# Fitting a helical minibinder to UreG

Let's begin with the surface the binder covers. Our target is the urease accessory protein UreG from Cereibacter sphaeroides, and the site is built mostly from loops. The N-terminal segment lies beside a glycine-rich turn near the C-terminus, with leucines and charged side chains close by.

The target sequence: MSHGPLRVGIGGPVGAGKTTLTEKLCAALAHRCSMAVITNDIYTREDAEALMRAQVLPAERIRGVETGGCPHTAIREDASINLAAVADLRRTFPDLDLILIESGGDNLAATFSPELADLTIYVIDTAAGQDIPRKRGPGLARSDLLVVNKIDLAPHVGVDLARLEADTQAARGQRPYVMARMRAGVGVEAIVAFLEREGGLQLLPQD

The starting binder, 83 residues long: MSLEEKVEVLKAAADPRAAEMLRQIEEILDALEDEEDRRQVERLLSEVYDAYAAGKLTPRQLHQDIFSVAYYARRVKEEAEDR

Folding the sequences together gives this model.
Amino acid sequence: MSHGPLRVGIGGPVGAGKTTLTEKLCAALAHRCSMAVITNDIYTREDAEALMRAQVLPAERIRGVETGGCPHTAIREDASINLAAVADLRRTFPDLDLILIESGGDNLAATFSPELADLTIYVIDTAAGQDIPRKRGPGLARSDLLVVNKIDLAPHVGVDLARLEADTQAARGQRPYVMARMRAGVGVEAIVAFLEREGGLQLLPQD
Amino acid sequence: MSLEEKVEVLKAAADPRAAEMLRQIEEILDALEDEEDRRQVERLLSEVYDAYAAGKLTPRQLHQDIFSVAYYARRVKEEAEDR
């Protein structure tokens, strides 16, 4: 069996908004395709439980995996726990179209194994984003989509948005990025469009 | 059946966007120098073909499987270039 559903890895530092992005994508997509989520929690299932409380997906479509102190290994060098979760979801939901795989911990430089994820989304926030040097890890430069979140905080942290976007564009080159306020849903439509265009995700029409 | 023949069957069956992805996978296979990397991509293509030929894929599923192989192949190529 080939890879099956589109598998999207969501990485980025703690507090950037990975779980908020996951929740907003579930809310936007759950009625338009068959989808599931895997969360990689370091020591608790907090992210999985937060998604269940949001009621954006049935609980049986959410898998929390506990990675301990090695969350980067779980998505890259030894992805066996995540691959097992993918296999179980595919068996349980044979019509699956999309799986979101949220990395645990502070995933600044780590990438997803090609065997695990088809596309990657890397999330940073505005407070951390002023330091977008060319030397940052592959997530910033080589992810399939960069999401610069919490742009409404720029005045409060002394960030010039025009400069931030110029630095982002320079770091990305031809690779796409979205300036976002995930909590408010700003940017979600652009991310969905990215999944349709670049991921080949086919969505049912909206009512 | 050769891999080339399998790919031509898939191109004829797939929508135009997925058929374009199959051409990109072929280009990547031609560029890959490592035989293990090449065999892995070829295995995935053969698996898509086998599922299609067995009647196990809707057109939507065929589309998705082809795109998945294309993105896998791109990442394998990028990682090989970093070595």
């Amino acid at each position: 069996m080939s890879h099956g559903p589109l598998r999207v890895g969501i990485g980025g530092p703690v507090g950037a908004g990975k779980t908020t992005l996951t929740e907003k994508l579930c809310a936007a997509l759950a009625h338009r395709c068959s989808m599931a989520v895997i969360t990689n929690d370091i020591y608790t299932r907090e992210d999985a439980e937060a998604l269940m409380r949001a009621q954006v997906l049935p609980a049986e479509r959410i898998r929390g995996v506990e990675t301990g102190g090695c969350p980067h290994t779980a998505i890259r060098e030894d992805a066996s726990i995540n691959l097992a979760a993918v296999a179980d979801l595919r068996r349980t939901f044979p019509d699956l179209d999309l799986i979101l795989i949220e990395s645990g911990g502070d995933n600044l430089a780590a990438t997803f194994s090609p065997e695990l994820a088809d596309l990657t989304i890397y999330v940073i926030d505005t407070a951390a984003g002023q330091d977008i040097p060319r030397k940052r890890g592959p997530g910033l430069a080589r992810s399939d989509l960069l999401v610069v979140n919490k742009i409404d905080l720029a005045p409060h942290v002394g960030v010039d948005l025009a400069r931030l976007e110029a630095d982002t564009q320079a770091a990305r080159g031809q690779r796409p990025y979205v300036m976002a306020r995930m909590r408010a849903g700003v940017g979600v439509e652009a991310i969905v469009a990215f999944l349709e265009r670049e991921g080949g995700l086919q969505l049912l029409p909206q009512d | 059946m050769s891999l080339e023949e399998k790919v031509e069957v898939l191109k004829a069956a797939a929508d135009p966007r997925a058929a374009e992805m199959l051409r990109q996978i072929e280009e990547i296979l031609d560029a890959l120098e490592d035989e293990e990397d090449r065999r892995q991509v070829e295995r995935l293509l053969s698996e898509v073909y086998d599922a299609y030929a067995a009647g196990k894929l809707t057109p939507r599923q065929l589309h998705q499987d082809i795109f998945s192989v294309a993105y896998y192949a791109r990442r394998v190529k990028e990682e090989a270039e970093d070595r």

All structures and binding effects here are model predictions, and experiments might show something different.

The binder lays its fourth helix across this surface, with further contacts from its second and third. Each design is made from, and compared with, the best one so far, which we'll call the incumbent.

## Asp82Gly

Against the incumbent, Asp82Gly is predicted to leave binding about the same. The aspartate, near the end of helix 4, forms a salt bridge with the target's Arg142, which glycine hardly reaches. That bridge seems dispensable, and the starting design stays.

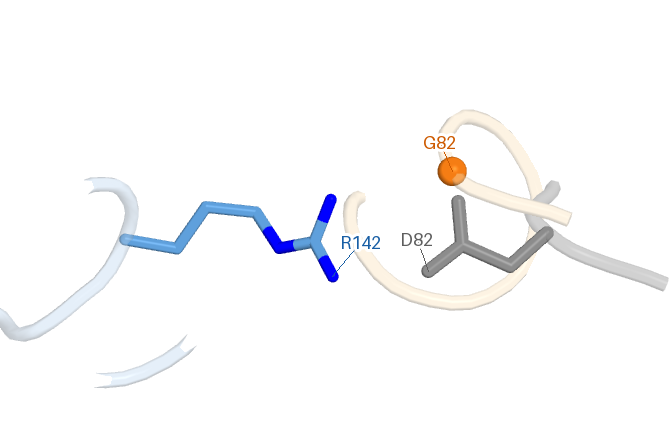
Asp82Gly beside the target's Arg142, with the old side chain in gray, the new residue in orange and the target in blue. Here and below, any dashes link polar atoms that lie close in one sampled model; some don't hold up in repeat predictions, and the text doesn't count them.

## Glu47Phe, Val48Asn and Tyr71Lys

Given Glu47Phe, Val48Asn and Tyr71Lys, the model expects greatly diminished binding. In the incumbent, Glu47 holds the target's Met1, Val48 has no lasting contact, and Tyr71 rests against the target's Asp118, Leu119 and Glu198. The new binder cannot be placed reliably. A charge beside a leucine may be costly, but we can't single out one mutation, and none is kept.

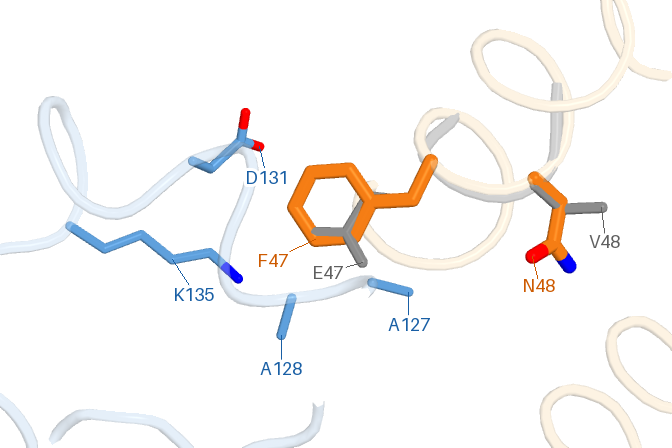
Glu47Phe and Val48Asn, with the old binder overlaid on the new pose and the target's Ala127, Ala128, Asp131 and Lys135 drawn.

## Asp65Thr, Phe67Leu and Arg75Met

With the incumbent as the baseline, Asp65Thr, Phe67Leu and Arg75Met lower predicted affinity. Each replaces a contact residue: Asp65 hydrogen-bonds to the target's Ser2, Phe67 covers its Gly199 and Gly200, and Arg75 meets its Pro114 and Ala117. The new pose is too uncertain to say which change matters, and we drop all three.

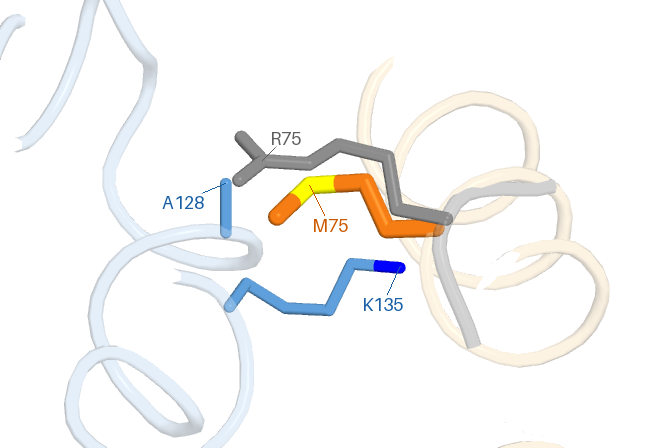
Arg75Met with the target's Ala128 and Lys135, the old binder superimposed on the new pose.

## Arg60Ser and Glu78Gln

Should we make Arg60Ser and Glu78Gln, recognition of UreG is expected to continue much as before. Salt bridges to the target's Asp97 and Arg175 disappear. In a shifted pose, the serine hydrogen-bonds to the target's Gln202 and the glutamine to its Arg175, so neutral polar contacts may suffice here. The incumbent stands.

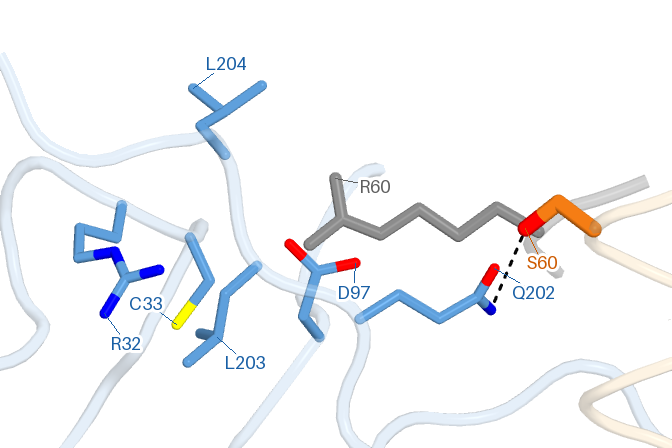
Arg60Ser among target residues including Asp97, Gln202 and Leu203.

## Ser68Trp

Against the incumbent, Ser68Trp is predicted to make a far better binder. The serine, midway along helix 4, touches only the target's His3. Tryptophan keeps that contact, reaches the target's Leu6, Asp118 and Gly199, and hydrogen-bonds to the Gly199 backbone.

The pose shifts, and the binder's Tyr71 loses the target's Leu119, while its His63 loses a hydrogen bond to the target's Gly200. The large ring probably repays these losses by filling space that serine leaves empty. This design becomes the incumbent.

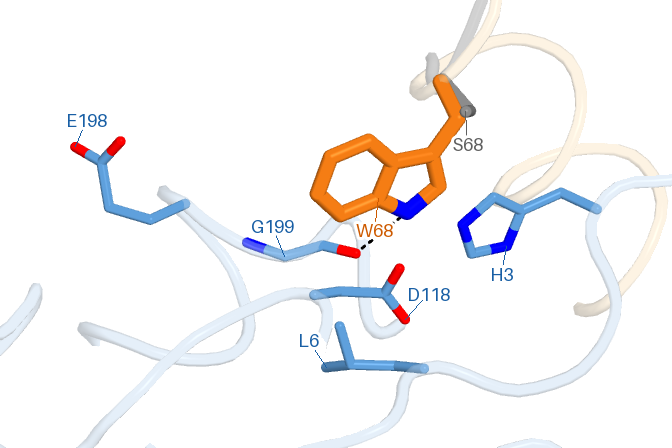
Ser68Trp with the target's His3, Leu6, Asp118, Glu198 and Gly199, the old binder overlaid on the new pose.

## Arg60Lys and Arg75Lys

Given Arg60Lys and Arg75Lys, the model expects essentially unaltered binding. Both preserve positive charge. Lys60 keeps the salt bridge to the target's Asp97, and Lys75 finds its Asp144, where the arginine has no steady partner. The pose shifts and other contacts come and go, perhaps cancelling out. We keep the incumbent.

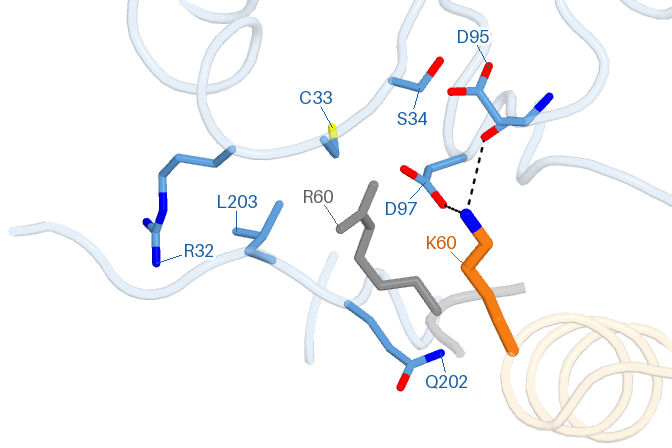
Arg60Lys near target residues including Asp95, Asp97 and Gln202.

## Glu27Ala, Arg60Lys and Gln61Glu

Relative to the incumbent, Glu27Ala, Arg60Lys and Gln61Glu sharply lower predicted affinity. No dependable pose emerges, so we reason from the old contacts. The binder's Glu27 has no steady ones, and Lys60 appears tolerated in the previous design. Gln61, however, hydrogen-bonds to the target's backbone at Pro94 and Leu96 and lies against its Asp95. A glutamate might be repelled there, though that change isn't isolated. None carries forward.

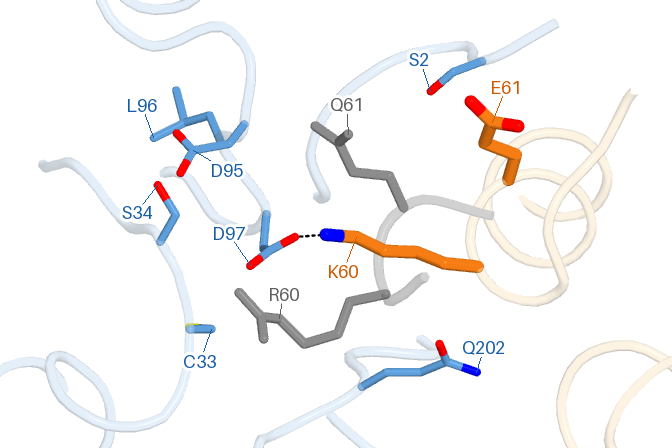
Arg60Lys and Gln61Glu near target residues including Asp95, Leu96 and Asp97.

## Trp68Tyr and Tyr71Ile

Should we make Trp68Tyr and Tyr71Ile, recognition is predicted to improve. Of the tryptophan's partners, Tyr68 retains only the target's His3. But Ile71 settles against the target's Asp118 and Leu119, where the incumbent's Tyr71 has no stable hold. The pose shifts, and the binder's His63 regains its hydrogen bond to the target's Gly200.

A branched hydrocarbon suits a leucine neighbor, and a smaller ring one helical turn away may let it approach. The credit belongs to the pair, and both enter the incumbent.

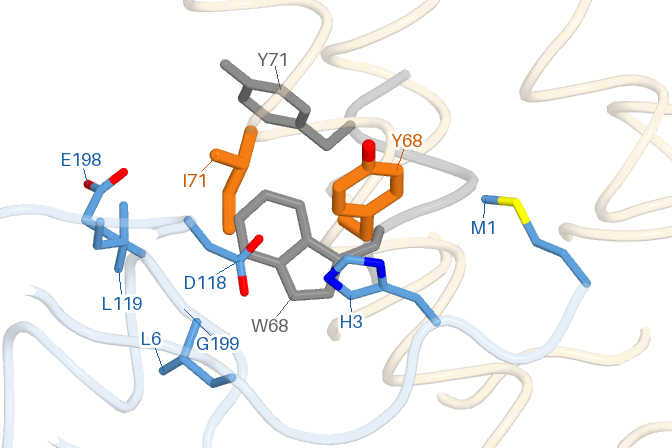
Trp68Tyr and Tyr71Ile with target residues including His3, Leu6, Asp118 and Leu119.

## Ala51Trp

Against the incumbent, Ala51Trp is predicted to leave binding practically unchanged. On helix 3, alanine just grazes the target's Met1, while tryptophan lies against it. A chain terminus is often mobile, which may explain why covering it earns so little. Alanine stays.

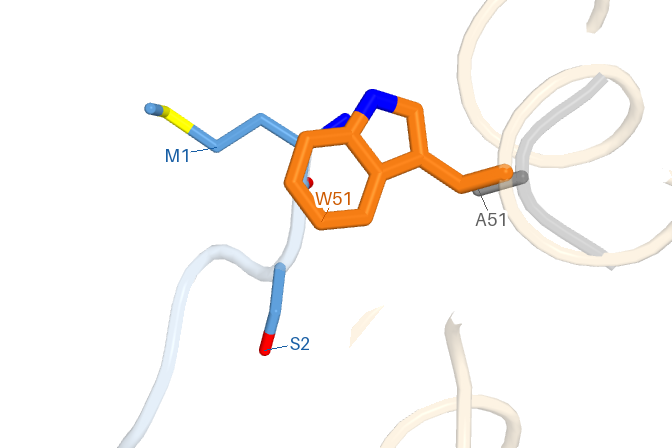
Ala51Trp beside the target's Met1 and Ser2.

## Asp82Glu

Given Asp82Glu, the model expects much the same binding. The longer acid preserves the salt bridge with the target's Arg142 and adds some packing against it. Meanwhile, the binder's Arg74 trades a bridge to the target's Glu198 for one to its Asp144. This looks like an even exchange, and we don't adopt it here.

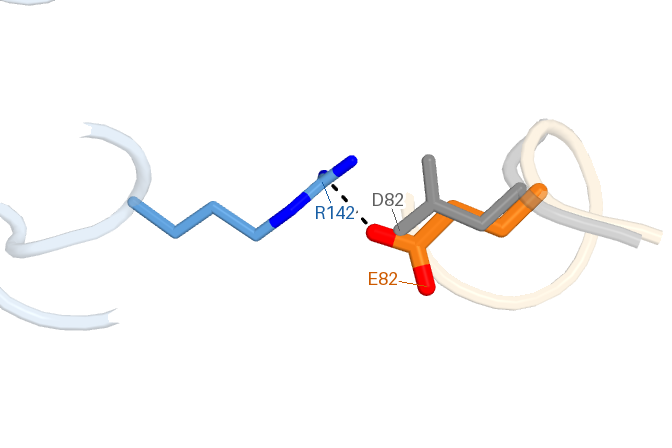
Asp82Glu next to the target's Arg142.

## His63Gln and Asp65Ser

With the incumbent as the baseline, His63Gln and Asp65Ser greatly lower computed affinity. His63 lies against the target's Gly200 and Gln202 and hydrogen-bonds to the Gly200 backbone, whereas glutamine keeps only the Gln202 contact. Ser65 still hydrogen-bonds to the target's His3 but gives up the aspartate's packing against its Ser2. The binder's Tyr68 also comes away from that histidine.

Loosening the glycine-rich turn and the N-terminal segment together plausibly explains so large a loss. We discard both mutations.

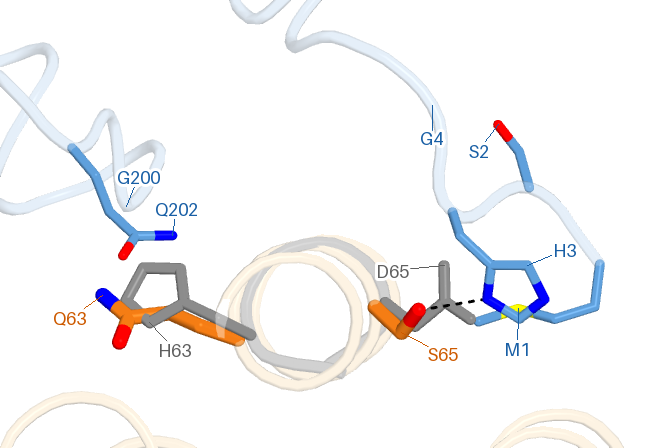
His63Gln and Asp65Ser with target residues including Ser2, His3, Gly200 and Gln202.

## Asp65Arg

Should we make Asp65Arg, recognition is expected to deteriorate. Aspartate hydrogen-bonds to the backbone of the target's His3. Arginine bonds to the backbone of its Met1 instead, and the binder's Leu57 loses touch with the target's Ser2. A carboxylate can accept a hydrogen bond from a backbone amide, as arginine's side chain cannot, which may be the difference. Aspartate stays.

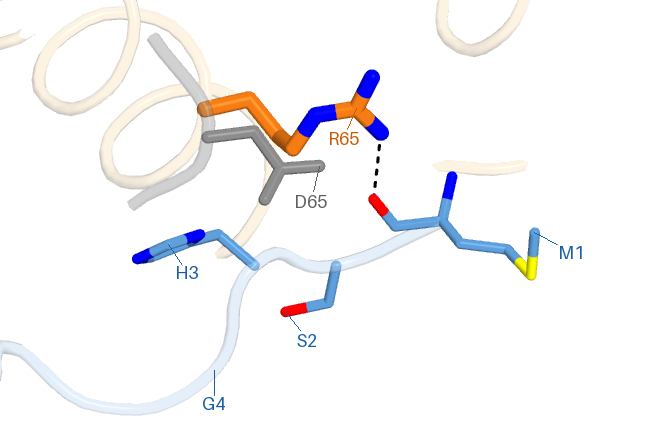
Asp65Arg alongside the target's Met1, Ser2, His3 and Gly4.

## Asp82Trp

Against the incumbent, Asp82Trp is predicted to give a comparable binder. The salt bridge to the target's Arg142 gives way to ring packing against its Arg142 and Arg175. With glycine, glutamate and tryptophan all tolerated, this position seems to contribute little. The incumbent remains.

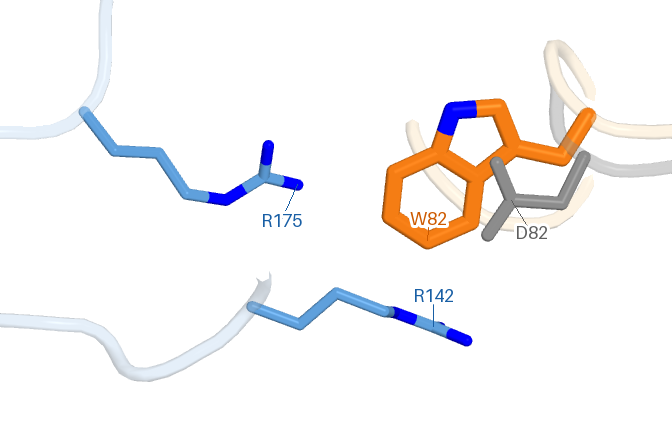
Asp82Trp with the target's Arg142 and Arg175.

## Arg60Lys, Tyr72Lys and Asp82Glu

Given Arg60Lys, Tyr72Lys and Asp82Glu, the model expects slightly improved binding. Lys60 keeps the bridge to the target's Asp97 and adds a hydrogen bond to its Asp95 backbone. Lys72 reaches the backbone of the target's Pro114, where tyrosine has no lasting contact, and Glu82 maintains the bridge to the target's Arg142.

Asp82Glu alone makes little difference, so we might suspect the lysines, but neither is isolated. All three join the incumbent.

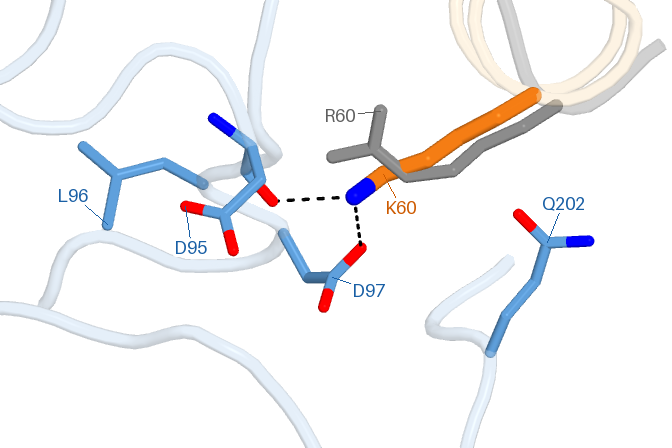
Arg60Lys beside the target's Asp95, Leu96, Asp97 and Gln202.

## Asp65Ser

Relative to the incumbent, Asp65Ser lowers modelled affinity. Aspartate rests against the target's Ser2 and bonds to its His3 backbone, while serine only brushes them. The binder's Arg17 and Gln64 also lose hydrogen bonds to the target's backbone. Serine is probably too short to hold this segment well, and may account for part of the earlier loss alongside His63Gln. We retain aspartate.

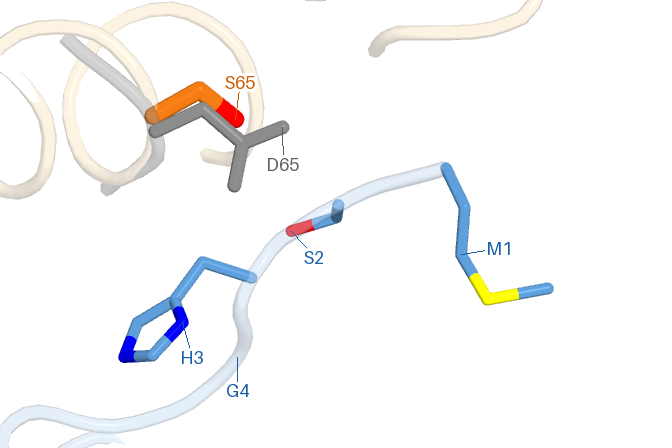
Asp65Ser alongside the target's Met1, Ser2, His3 and Gly4.

## Arg75Lys

Should we make Arg75Lys, recognition is predicted to continue largely unaltered. Either side chain hydrogen-bonds to the backbone of the target's Asp118 and pairs with its Asp144, so the two bases seem interchangeable. The binder's Lys72 loses its bond to the target's Pro114 at no evident cost. Arginine stays.

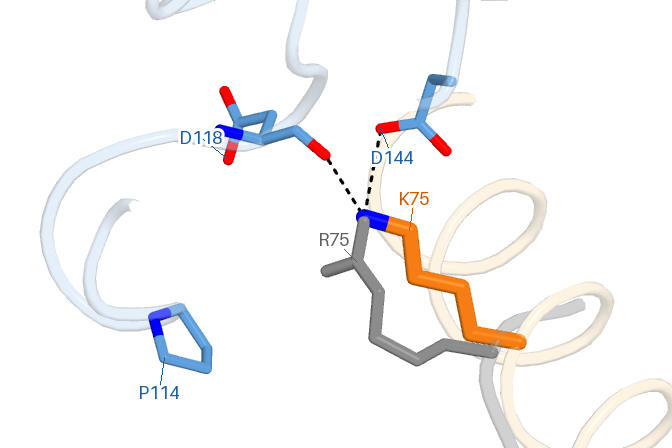
Arg75Lys with the target's Pro114, Asp118 and Asp144.

## Lys60Val

Against the incumbent, Lys60Val is predicted to leave binding about level. Valine gives up the lysine's bonds to the target's Asp95 and Asp97 and scarcely reaches its Gln202. Charged groups must shed water to pair, which may be why this salt bridge brings so little net benefit. We keep lysine.

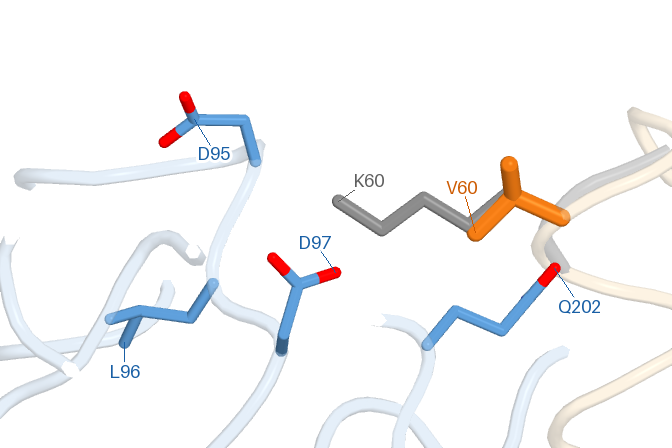
Lys60Val near the target's Asp95, Leu96, Asp97 and Gln202.

## Arg60Lys, Ser68Tyr, Tyr71Ile, Tyr72Lys and Asp82Glu together

The best design of the series differs from the start by these five mutations, all on helix 4. It is predicted to bind far better than the start, and its interface is modelled with confidence.

Its sequence: MSLEEKVEVLKAAADPRAAEMLRQIEEILDALEDEEDRRQVERLLSEVYDAYAAGKLTPKQLHQDIFYVAIKARRVKEEAEER

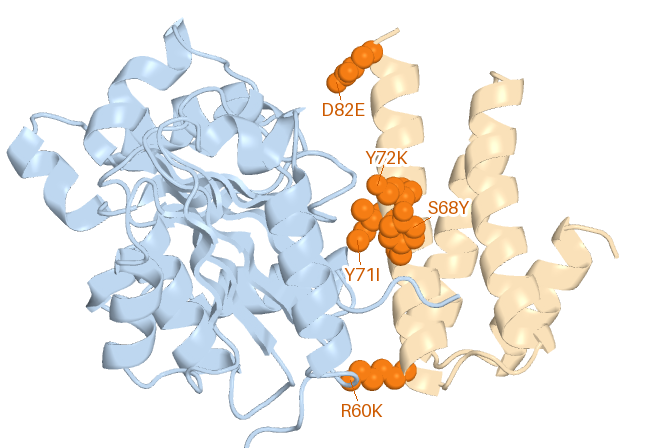
The whole complex, with UreG in pale blue, the binder in pale orange and the side chains that differ from the start as orange spheres.

So what does UreG want from a binder? The predictions favor close packing along the middle of helix 4. Binder position 68 prefers an aromatic ring to serine against the target's His3. Tryptophan gives a large predicted gain on its own, and tyrosine does better still when paired with Ile71, which meets the target's Asp118 and Leu119.

They also favor side chains that fit the target's exposed backbone. Keep the binder's Asp65 against the N-terminal segment, since serine and arginine each weaken predicted binding. Its His63 and Phe67 cover the glycine-rich turn and seem worth keeping, though that evidence comes only from combined mutations.

Farther out, the predictions are permissive. The salt bridges from binder positions 60, 78 and 82 can be given up, position 75 takes either arginine or lysine, and added bulk at 51 brings no clear gain. Be wary of an acid at 61 or a lysine at 71, each part of a combination with a large predicted loss, and avoid loosening the hold on the N-terminal segment and the glycine-rich turn at once.